# Shaping a minibinder for an acyl carrier protein

The target is an acyl carrier protein, or possibly one domain of it, from an unclassified Nocardia. Its binding site is mostly helical, with hydrophobic side chains set among many acidic ones.

Target sequence: MTTSFDIDTLREILLECAGELEGIEQIDNIADTEFDDLGYDSIALLETAARVEQRFGIKISDDAFDELTTPRAFVEYVVAELVPAEELLSGTVSA

The starting design is a helical minibinder of 94 residues: QRDGRRRGRRRRRRRRRRKRRLFIRFFRFVLRVLREQNAENGESSAEIRAVLRMIFDLLKRGNEEEARNILRKYIKNPRDLRELLALLEAVANA

The binder meets the target through its first two helices. Each round tries one replacement in the working design, the best binder so far. All structures and outcomes here are computed, with nothing measured in the lab.

## 1. V91A

Binder residue V91, in helix 4, has no steady contact with the target. Would V91A make the binder better?

Probably, yes, and it joins the working design. Alanine has no steady contact either. A salt bridge appears elsewhere, between binder R25 and target D62, but the contacts do not explain how this replacement helps.

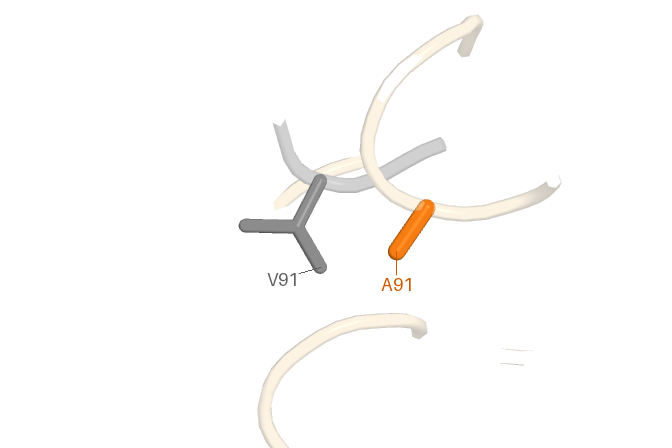
V91A, with the old side chain gray and the new one orange; target residues, blue in close-ups, are too distant to appear here. The close-ups each come from a single predicted structure, whose polar contacts are dashed; the description keeps to bonds found in a majority of the models.

## 2. L52V

In binder helix 2, L52 rests against target I43. Is L52V expected to increase affinity?

No, a decrease is expected, so leucine stays. Valine only grazes I43, and binder R21 loses its salt bridge to target D63. The shorter side chain probably lacks the reach to pack well.

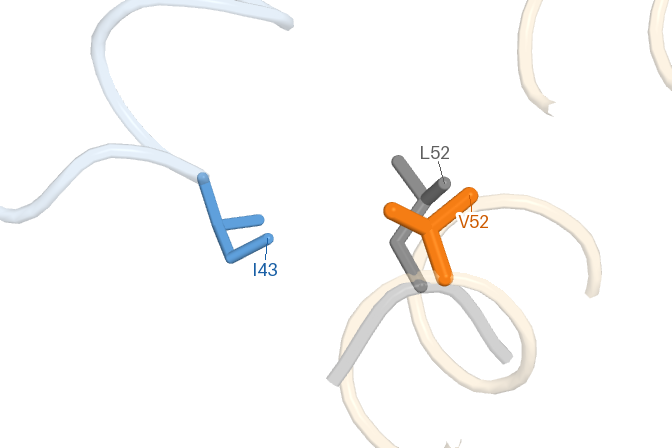
L52V beside target I43.

## 3. F27T

F27, in binder helix 1, lies against target L46. How does F27T rate as a change to binding?

Very harmful, by the prediction, and it is dropped. Threonine still touches L46, but binder I24 loses contact with target D66. A small polar residue likely covers this hydrophobic spot less well than an aromatic ring.

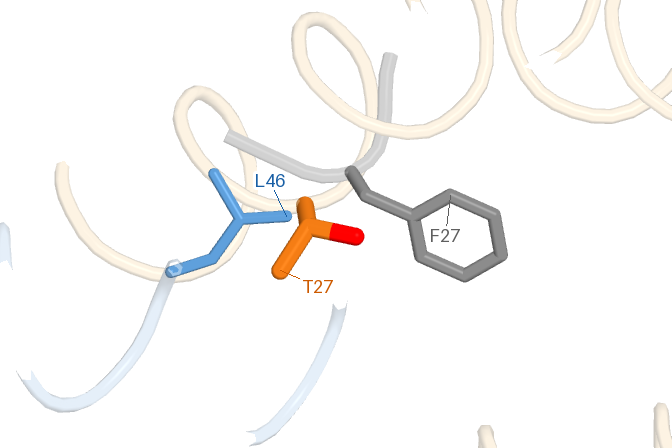
F27T beside target L46.

## 4. R53F

R53, in binder helix 2, forms a salt bridge with target D41 and leans on I43. Would R53F be worth keeping?

No, predicted binding declines. Phenylalanine touches both target residues but cannot form the salt bridge, which suggests that packing alone does not replace the charge.

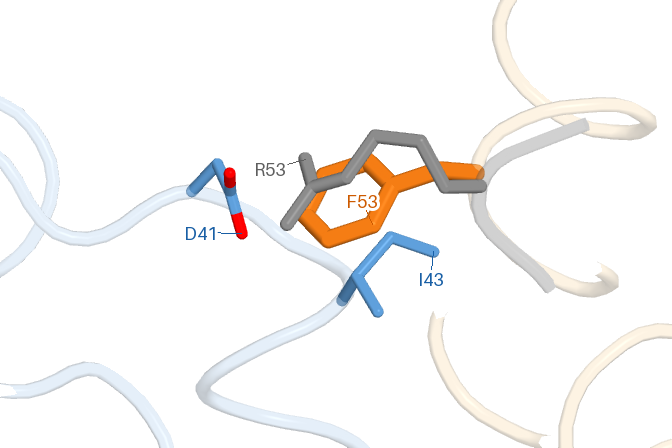
R53F with target D41 and I43.

## 5. I24R

I24, in binder helix 1, nestles against target F65 and D66. Does I24R damage binding?

It does, and modelled binding suffers badly. Arginine keeps the F65 contact but loses D66, while binder R20 also loses its salt bridge to D66. Even beside an acidic residue, a long, positively charged side chain seems to fit poorly. Isoleucine stays.

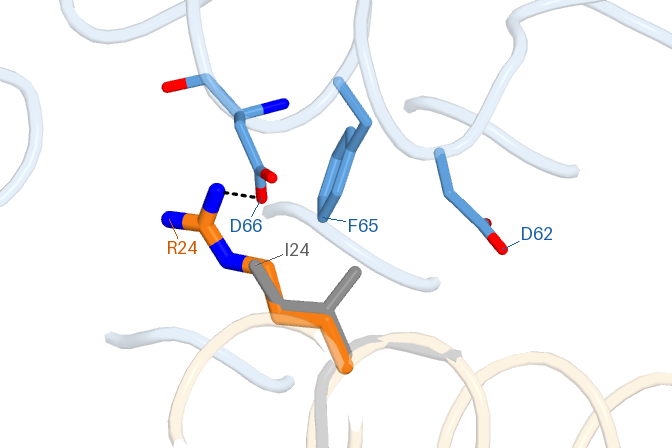
I24R with target D62, F65 and D66.

## 6. R25W

In the working design, R25 of helix 1 makes a salt bridge with target D62. Would R25W improve the binder?

Probably not; it looks far worse and is set aside. The variant cannot be placed reliably on the target, so its contacts are unknown. Lost charge or added bulk could be responsible.

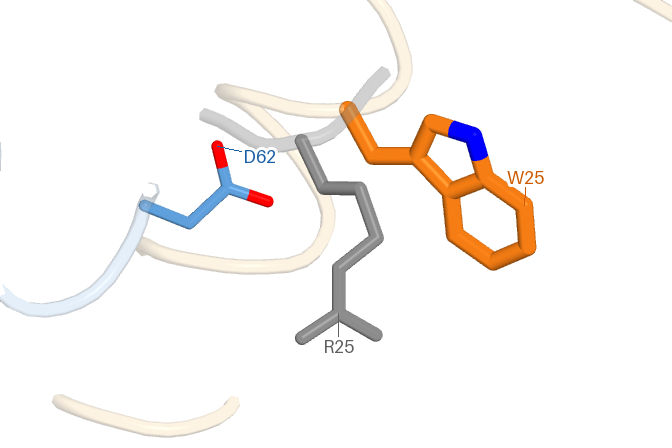
R25W beside target D62.

## 7. R28N

From binder helix 1, R28 touches target L46 and F65, forms salt bridges with E53 and D62, and hydrogen-bonds to the backbone of I60 and S61. Should we expect R28N to raise affinity?

No, a large decrease is expected, and arginine stays. No dependable arrangement of the complex emerges. Asparagine, short and neutral, presumably cannot span the same partners.

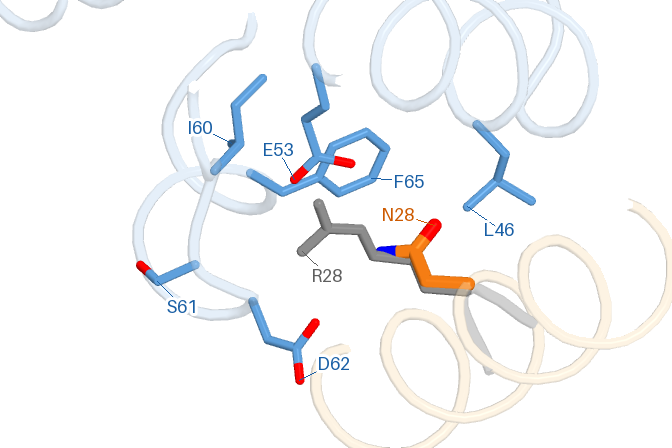
R28N laid onto the earlier design's pose, with target L46, E53, I60, S61, D62 and F65.

## 8. I24Y

Binder I24 sits against target F65 and D66. How does I24Y rate?

Most likely very harmful, so it is not kept. Tyrosine touches target S42, L45 and F65, and the binder shifts. Binder R20 trades target D66 for D36, while R21 and R25 lose their salt bridges to target D63 and D62. The ring appears too bulky for the original fit.

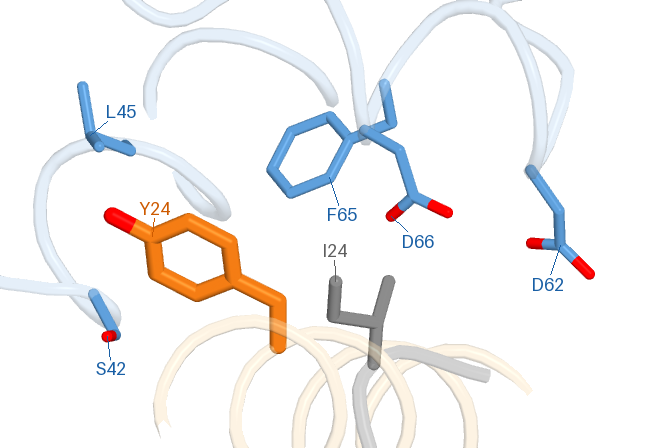
I24Y with target S42, L45, D62, F65 and D66.

## 9. I24S

Serine would put a small polar group where binder I24 meets target F65 and D66. Is I24S worth adopting?

No, computed binding declines. Serine retains only F65, and the binder shifts, rearranging its salt bridges much as it does with tyrosine. Since both smaller and larger residues disturb the fit, isoleucine's shape probably helps seat helix 1.

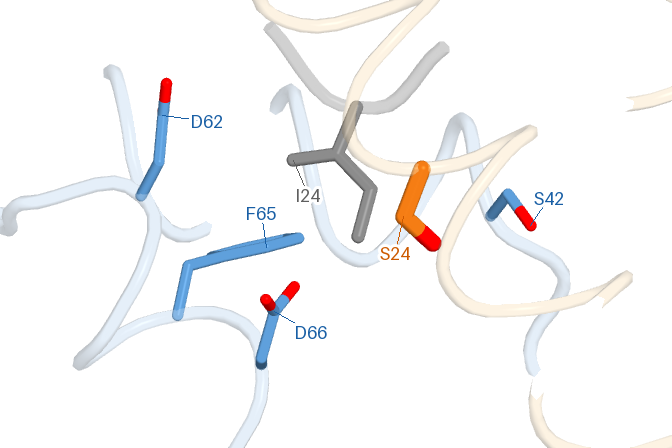
I24S with target S42, D62, F65 and D66.

## 10. R28Y

Binder R28 links target E53, D62 and the I60–S61 backbone while touching L46 and F65. Does R28Y hurt binding?

It does, severely, in the prediction, and it is discarded. The binder's placement becomes uncertain. Tyrosine offers size and a hydroxyl, but likely cannot reproduce arginine's combination of charge and hydrogen bonds.

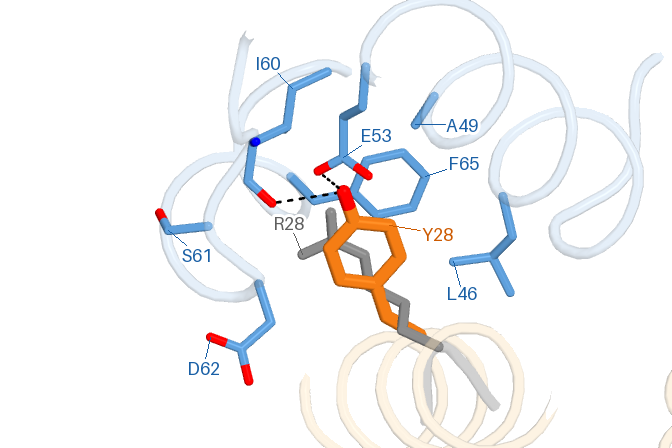
R28Y with target L46, A49, E53, I60, S61, D62 and F65.

## 11. R53D

Binder R53 pairs with target D41 and contacts I43. Would reversing its charge with R53D make a better binder?

Probably not; it looks worse, so arginine remains. Aspartate loses the I43 contact and puts a negative charge near D41. Together with R53F, this points to a preference for positive charge here.

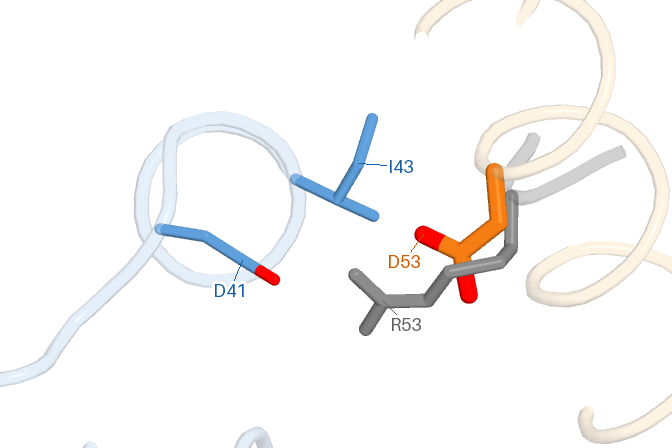
R53D with target D41 and I43.

## 12. R21L

R21, in binder helix 1, forms salt bridges with target D63 and D66. Is R21L expected to strengthen binding?

Yes, an increase is expected, and it enters the working design. Leucine lies against D63 and D66, while binder R17 gains salt bridges to target D63, D66 and E67. The likely benefit is a division of labour: leucine packs, and the arginine one turn away pairs with the acids.

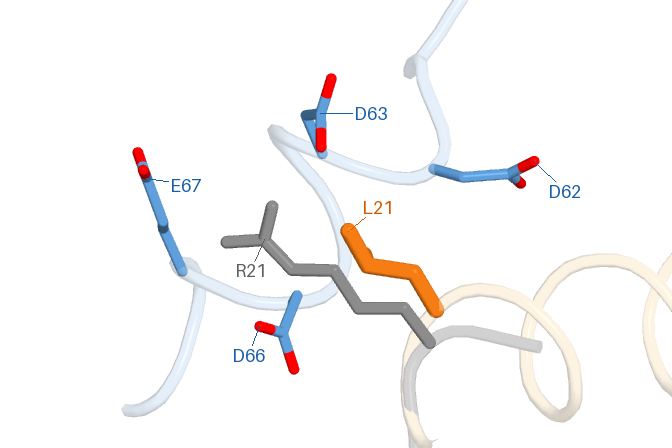
R21L with target D62, D63, D66 and E67.

## 13. L52R

Binder L52 makes a hydrophobic contact with target I43. How does L52R rate for binding?

It is predicted to be very harmful, and leucine stays. Arginine touches target I43 and E47, hydrogen-bonds to the I43 backbone and forms a salt bridge with E47. However, binder R28 loses its hydrogen bond to target S61, and binder L31 loses contact with target L46. The local gains may come at the expense of helix 1's fit.

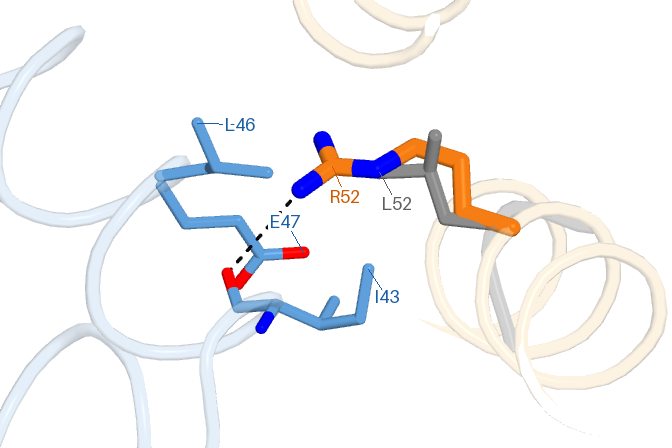
L52R with target I43, L46 and E47.

## 14. F56R

F56, in binder helix 2, only brushes target I43. Would F56R be worth keeping?

Yes, predicted binding improves, and it is carried forward. Arginine settles against I43 and joins binder R53 in pairing with target D41. It probably suits this spot because its long stem can pack while its charged tip reaches the acid.

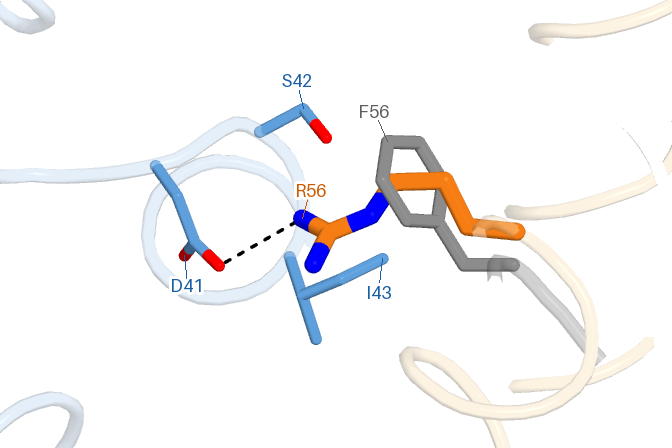
F56R with target D41, S42 and I43.

## 15. I24M

Binder I24 now touches target D62, F65 and D66. Does I24M damage binding?

It does; modelled binding falls sharply, so isoleucine is retained. Methionine touches the same residues, though binder R20 no longer rests against D66. That hardly explains so large a drop, but isoleucine's compact, branched shape may matter more than hydrophobicity alone.

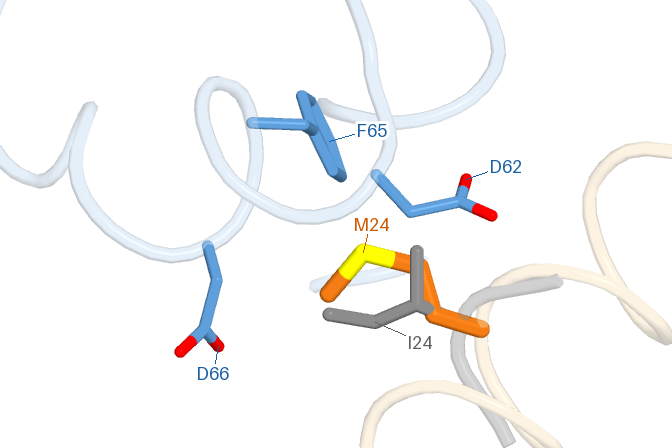
I24M with target D62, F65 and D66.

## 16. R28M

Binder R28 still touches target L46 and bonds with E53, D62 and the I60–S61 backbone. Would R28M make the binder better?

Probably not; it looks far worse and is left out. The binder has no trustworthy position on the target. Methionine is long and flexible but, like asparagine and tyrosine, lacks the charged tip that seems to anchor this site.

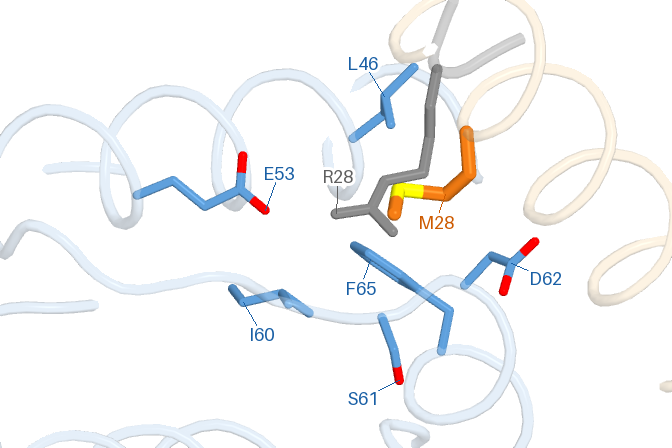
R28M with target L46, E53, I60, S61, D62 and F65.

## The resulting design

The best design carries V91A, R21L and F56R. It is predicted to bind far better than the start, and its interface is modelled with confidence.

Final sequence: QRDGRRRGRRRRRRRRRRKRLLFIRFFRFVLRVLREQNAENGESSAEIRAVLRMIRDLLKRGNEEEARNILRKYIKNPRDLRELLALLEAAANA

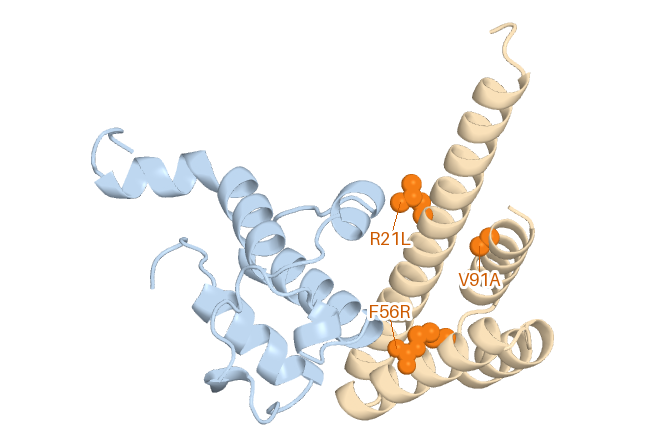
The whole final complex, with the target pale blue, the binder pale orange and the side chains that differ from the start as orange spheres.

## What this target wants

On binder helix 1, the predictions favor arginine at 28, reaching target E53, D62 and the I60–S61 backbone. They also favor isoleucine at 24 against target F65, and phenylalanine at 27 against L46. Leucine is preferred to arginine at 21, with binder R17 and R20 supplying charge to target D63 and D66.

On helix 2, they favor leucine at 52 against target I43, and arginines at 53 and 56 that touch I43 while pairing with D41. Away from the interface, alanine is preferred to valine at 91, for unclear reasons.

The predictions argue against removing the positive charge at binder positions 28 or 53, putting tryptophan at 25, reshaping 24, or shrinking 27 or 52. Acidic as the target is, they also disfavor arginine at 24 and 52, where a well-fitted hydrophobic side chain appears to be worth more than added charge.